The target is phycoerythrobilin:ferredoxin oxidoreductase from Cyanophyceae.

Target sequence: MLNFVINPRTCYDLPFFGADLVTLPNGHLLALDLQPVDRGDRLHTEAVWPELLTIFERWKQALPDGGPIPEEAQPYFSPGFLWTRIPLGAEGDALIDAVIRPAFQEYLQMYLKLEASASPVSAERSEQLLAGQKRYTRYRAEKDPARGMLSRFYGSEWTEAYIHDVLFDLESQSV

Starting minibinder: MNERLRRIAEMLIEQTADSLKLPVKLNLVLDLPDGDPEAIHFTARPSDDGTTVTPRTIIERIPR

The two are predicted to dock like this:
Amino acid sequence: MLNFVINPRTCYDLPFFGADLVTLPNGHLLALDLQPVDRGDRLHTEAVWPELLTIFERWKQALPDGGPIPEEAQPYFSPGFLWTRIPLGAEGDALIDAVIRPAFQEYLQMYLKLEASASPVSAERSEQLLAGQKRYTRYRAEKDPARGMLSRFYGSEWTEAYIHDVLFDLESQSV
Amino acid sequence: MNERLRRIAEMLIEQTADSLKLPVKLNLVLDLPDGDPEAIHFTARPSDDGTTVTPRTIIERIPR
Repeated sequence: MLNFVINPRTCYDLPFFGADLVTLPNGHLLALDLQPVDRGDRLHTEAVWPELLTIFERWKQALPDGGPIPEEAQPYFSPGFLWTRIPLGAEGDALIDAVIRPAFQEYLQMYLKLEASASPVSAERSEQLLAGQKRYTRYRAEKDPARGMLSRFYGSEWTEAYIHDVLFDLESQSV
Repeated sequence: MNERLRRIAEMLIEQTADSLKLPVKLNLVLDLPDGDPEAIHFTARPSDDGTTVTPRTIIERIPR
């Protein structure tokens, strides 16, 4: 399993960066996105989505469709959400080398470009962003299938500490 | 397989560490099927006066 997450501070108007590659008996699952803090917030999404969709269309065409995601999950992903299930073995290995690795790199490079040009927002804007991050964190905590998988692989004590430090540490986030 | 995942993880760490300027929380978990799982935590924080950003890397082995 590879999991890589960037959580921005709420004093900056930035998306989340999320990358997952999970190997299961029936294939590799890939999830890659610049996730919106608030999908309905045009100021937040217009800074990201036009360029992200160009990148998404480049990589999407080289990958199998991942299938539908639950409707309750839809608000937490961008229209550039790269979601795929690839086969095990040599075919999947070739897709990881030729498509997955460069896609991770290009999404990360876009995130780092947004981060490098970001300026602090007003206190009012920061409160709006924090409310959005709390909604996301609560959704992940209640519905994240990774909690059950992580507990099975690593034990409940480590899993609770990891989830708390990643998903619930929003109250310690300050400017 | 393991080498592919490790190369992707190294790319993500290297590019983030070289370019990240703002205070963000960053987490990386790498669990290789034939090896010991590793958790790599980065915290990039500005200095107290806000003039520099010093990354902290913590590598943690995850028991199985």

All structures here, and all judgements of whether a change helps, harms or preserves binding, are computed rather than measured.

Round 1. How does the I8Y, K25M variant compare in affinity with the starting design?

Prediction: It falls short, and both changes are dropped. The binder's helical I8 rests against target L2, R101 and F104, while its K25 pairs backbones with target N7 and forms a salt bridge to D169. Tyrosine may crowd the first site, and methionine cannot keep the salt bridge, but the variant has no reliable placement to test either idea.

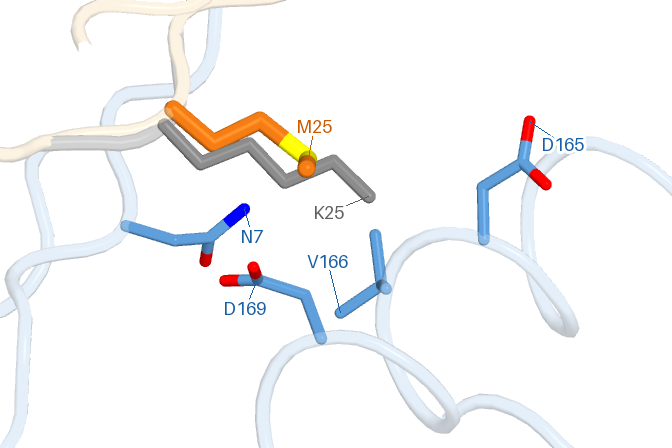
K25M near target N7 and D169, with the old side chain gray, the new one orange and target residues blue. The close-ups each come from a single predicted structure, whose polar contacts are dashed; the text counts only contacts that most of the models share.

Round 2. Is the V24K, L28F variant a stronger binder than the starting design?

Prediction: No, about equivalent, so neither is kept. In the binder's first strand, V24 touches target I6 and P8; lysine gives up I6 but hydrogen-bonds to Q133 and the S174 backbone. Binder F28 meets the same target L2 and F4 as leucine. Gains and losses may cancel.

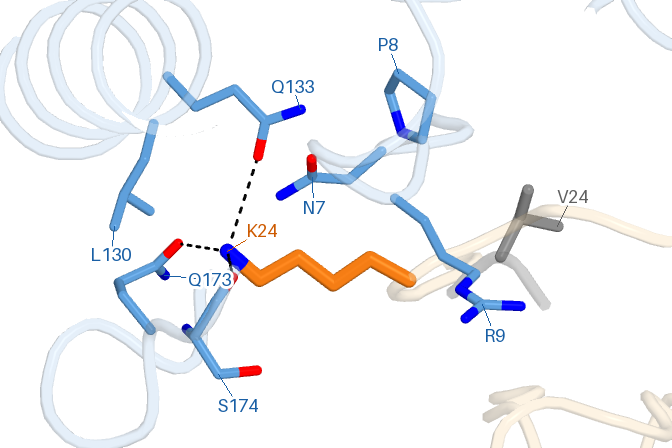
V24K with target N7, P8, Q133 and S174.

Round 3. What happens to binding if we go with N27D?

Prediction: It improves, and this becomes the working design. Binder position 27 keeps its backbone pairing with target V5 but leans on L167 instead of V166. Binder R45 gains a hydrogen bond to the V166 backbone. The new negative charge might help position that arginine, though this is an inference.

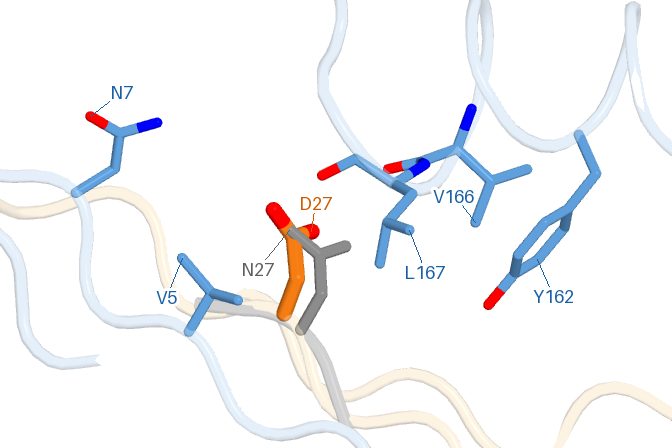
N27D with target V5, V166 and L167.

Round 4. Do K25G and H41S together tend to improve or spoil binding?

Prediction: They spoil it badly and are discarded. Binder K25 pairs with target N7 and lies against D169, while H41, in the binder's second strand, has no lasting target contact. Flexible glycine could loosen the pairing strand, but no dependable pose emerges and neither change is isolated.

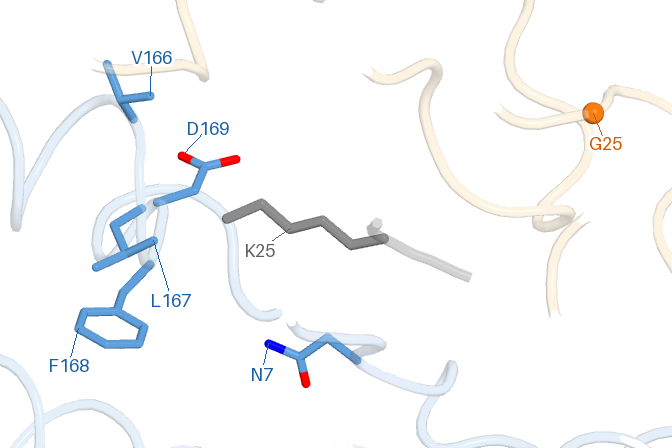
K25G laid onto the earlier pose, near target N7 and D169.

Round 5. If the binder carried S19M and T43F, would its binding get stronger?

Prediction: No, it would weaken sharply, so both are rejected. Binder S19 sits in a loop against target L112, and T43, in the second strand, only grazes V166. Both replacements are bulkier and may not fit, though the variant cannot be placed with confidence.

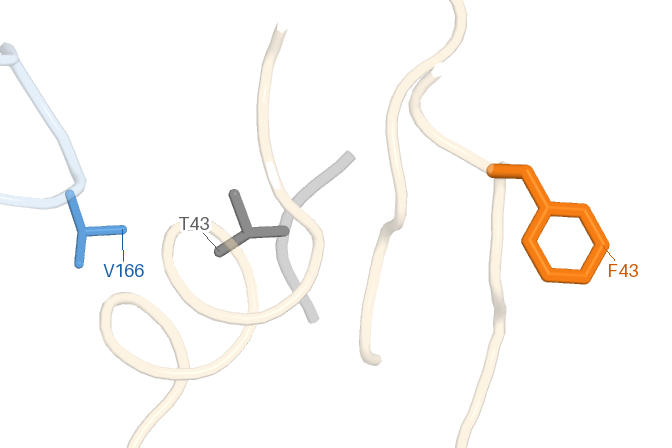
T43F laid onto the earlier pose, near target V166.

Round 6. Does binding drop with I8L and L22K?

Prediction: No, it climbs, and both join the working design. Binder L8 keeps target R101 and F104 and trades L2 for L21, staying in hydrophobic company. Binder K22 retains leucine's contacts with target Y12 and E115 and adds hydrogen bonds to the backbone of E115, A116 and A118. Lysine's amine suits the exposed carbonyls at this helix end, although either change could supply the gain.

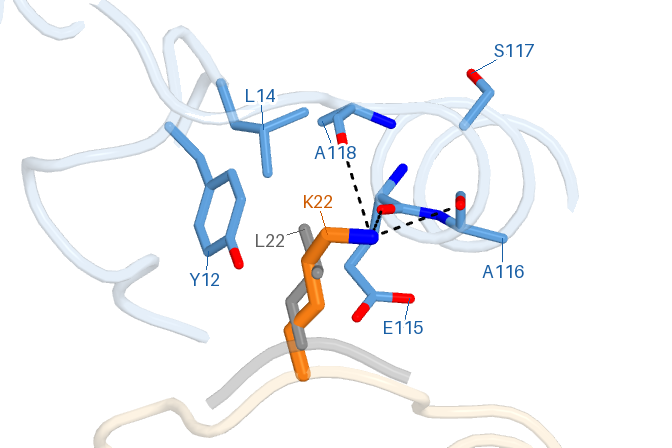
L22K with target Y12, E115, A116 and A118.

Round 7. How does the K22E, D31E variant compare with the working design?

Prediction: It binds less well and is set aside. The pose shifts and neither glutamate holds a steady contact. Binder position 22 loses its bonds around target E115, and loop position 31 its backbone pairing with target M1. A carboxylate cannot donate hydrogen bonds to carbonyls and may be repelled by E115.

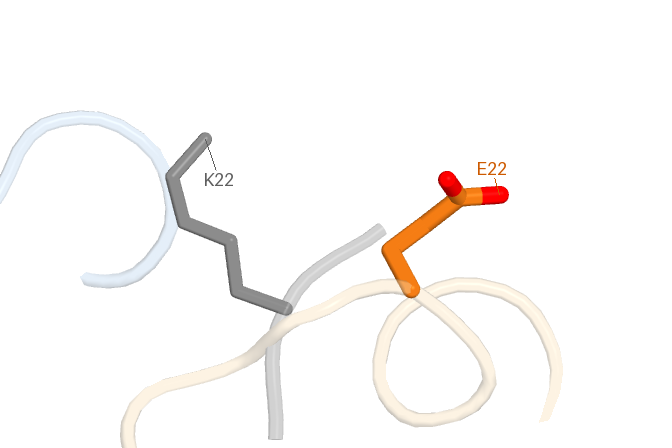
K22E, with the old binder laid onto the new pose and no target residue close enough to draw.

Round 8. Is the T16M, D31F variant a stronger binder than the working design?

Prediction: No, far weaker; neither change stays. The binder's helical T16 brushes target F4, I6, L108 and L112, and its D31 pairs with target M1. Methionine seems suited to that greasy patch, but without a trustworthy pose the contacts cannot explain the loss.

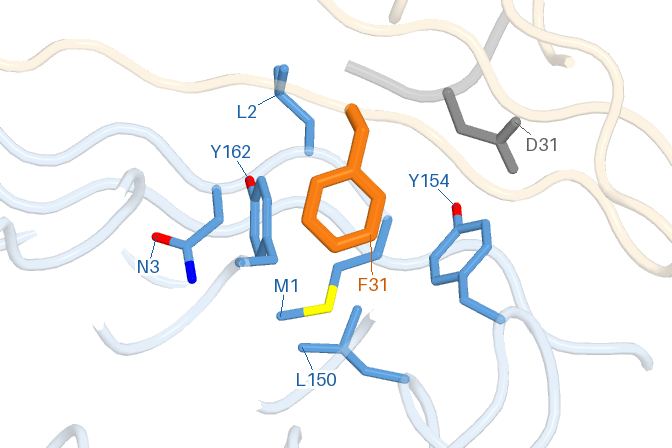
D31F near target M1, N3 and Y154.

Round 9. What happens to binding with N2Q and T43V?

Prediction: It is roughly unchanged, and the working design stands. Binder N2, in the first helix, touches target H28 and hydrogen-bonds to D93; the longer glutamine does neither, suggesting these contacts are dispensable. Binder position 43 has no steady contact before or after.

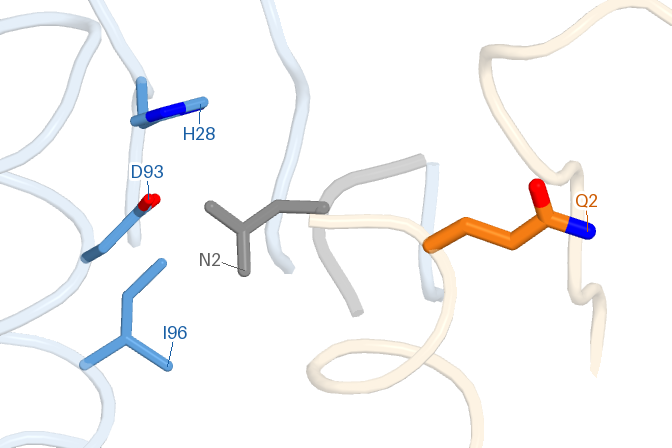
N2Q with target H28, D93 and I96.

Round 10. Does the pair L12F, K25M tend to help or harm binding?

Prediction: It harms it greatly and is not kept. The binder's helical L12 nestles among target F4, F104 and L108, where a rigid ring may be too large, and its K25 pairs with target N7. As in round 1, a variant carrying K25M finds no convincing pose, but its companion change could be responsible each time.

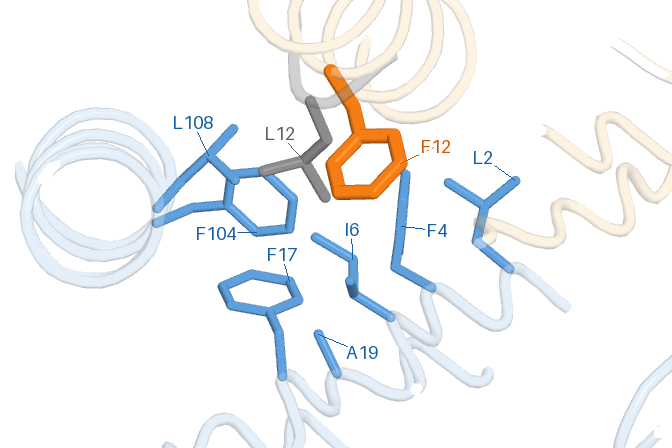
L12F among target F4, F104 and L108.

Round 11. With K22Y and L26N, would the binder hold the target more tightly?

Prediction: No, much more weakly, so both are dropped. Tyrosine removes the amine that binder K22 offers the target backbone around A116. Asparagine puts a polar group where binder L26 covers hydrophobic target F4 and I6. Either could be costly; no reliable pose is found.

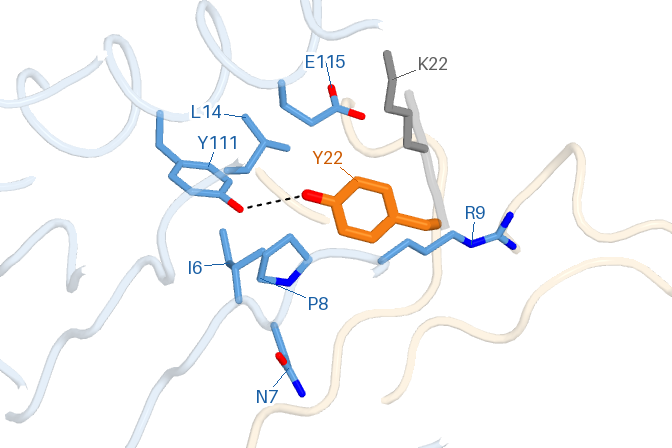
K22Y near target P8, Y111 and E115.

Round 12. Does binding fall with L20P and K25S?

Prediction: No, it rises, and both enter the working design. The pose shifts: binder S25 pairs with target V5, where K25 paired with N7, so the strand has slid by two residues. In the binder's loop, L20 lay against target E115, whereas P20 makes a backbone hydrogen bond to R9. Proline's stiffness and serine's small size may favor this alignment, and lysine at 25 is evidently not essential.

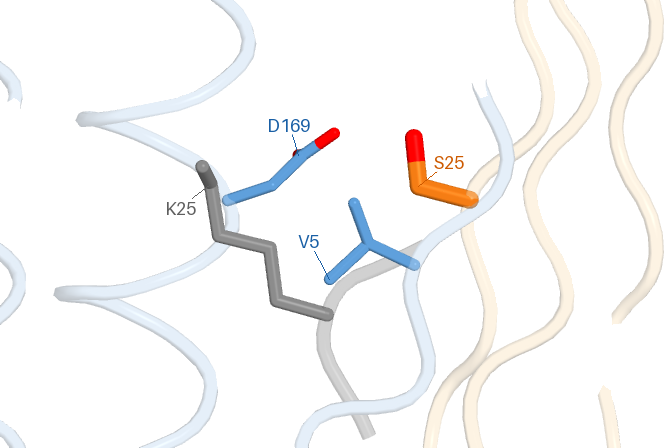
K25S near target V5 and D169, with the old binder laid onto the new pose.

Round 13. How does the K22L, P23N variant compare with the working design?

Prediction: It outperforms it, and both changes are adopted. Since the slide, binder K22 touches target I6 and forms a salt bridge with E115. Leucine loses that bridge but adds P8 and Y111, which suit a hydrophobic side chain. Binder N23 keeps proline's backbone pairing with target N7 and adds hydrogen bonds to the N7 backbone and Q173. The credit cannot be divided.

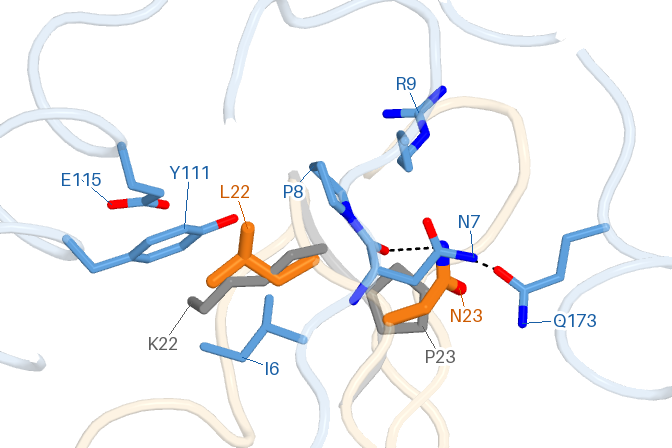
K22L and P23N with target I6, N7, P8, Y111 and Q173.

Round 14. Is the R4Q, I13V variant a stronger binder than the working design?

Prediction: No, comparable, and it is not adopted. The binder's helical R4 forms salt bridges with target D93 and D97; glutamine substitutes hydrogen bonds, and binder R7 picks up a bridge to D97. Binder I13 has no steady contact, and valine merely skims target F4.

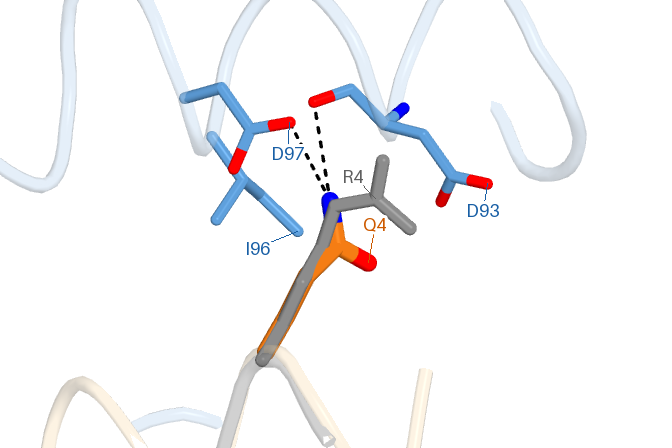
R4Q with target D93, I96 and D97.

Round 15. What happens to binding if we go with K21E and R64L?

Prediction: It gets far weaker, so both are rejected. Binder K21, in the loop, pairs backbones with target R9 and hydrogen-bonds to the E115 and A118 backbone. Glutamate loses these bonds despite gaining a salt bridge to R9. At the binder's tail, R64 grazes target Y154, while leucine rests on F153. Losing the lysine's network is the likelier cause, though unproven.

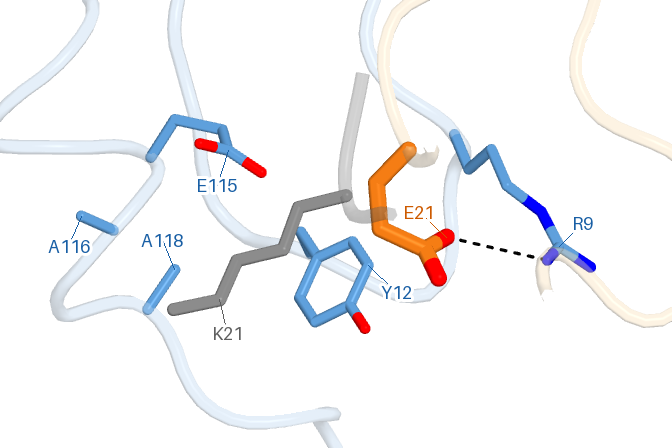
K21E with target R9, Y12, E115 and A118.

Round 16. Does R4Q alone tend to improve or spoil binding?

Prediction: It seems to do neither, and R4 stays. Binder Q4 still touches target I96 and replaces arginine's salt bridges with hydrogen bonds to D97 and the D93 backbone. A neutral donor appears sufficient here.

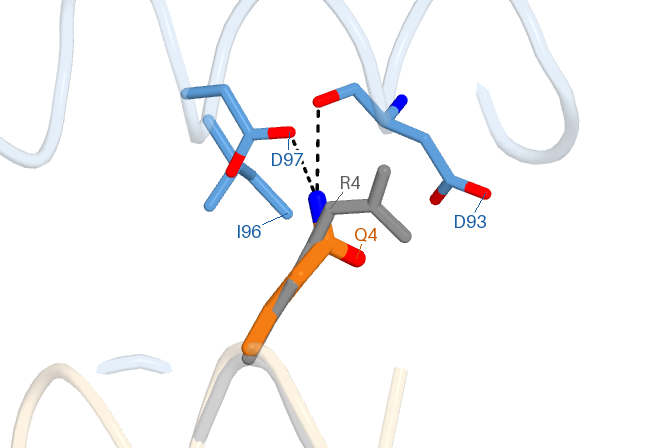
R4Q alone beside target D93, I96 and D97.

The best design is that of round 13, predicted to bind far better than the start. It carries I8L, L20P, P23N, K25S and N27D, with position 22 back to leucine.

Final sequence: MNERLRRLAEMLIEQTADSPKLNVSLDLVLDLPDGDPEAIHFTARPSDDGTTVTPRTIIERIPR

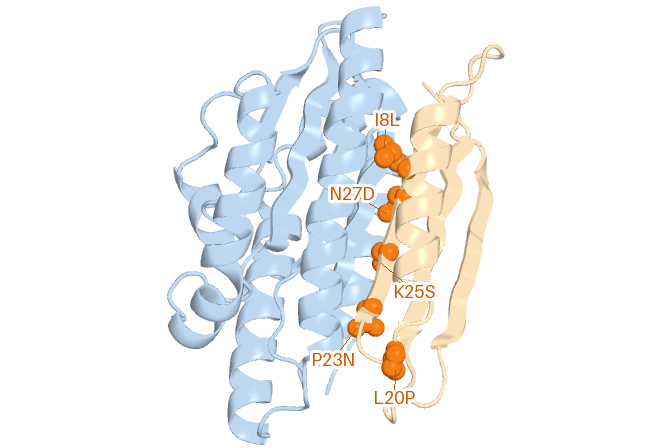
The final complex, with the target pale blue, the binder pale orange and side chains that differ from the start as orange spheres.

The predictions favor a binder strand that pairs with the target's N-terminal strand, through binder positions 21, 23, 25, 27 and 29. Beside it, they favor aliphatic side chains at binder 8, 12, 22, 24 and 26, covering target L2, F4, I6, F104 and Y111. The best design also has proline at 20 and polar N23, S25 and D27, with only N27D improving the prediction in isolation.

The target backbone around E115 and A118 appears to want a lysine, supplied by binder 22 before the slide and 21 after it. Binder position 4 accepts arginine or glutamine. The predictions disfavor glutamate in place of that lysine and, more tentatively because these changes came in pairs, aromatics at 8 or 12, methionine or glycine at 25, and a polar residue at 26.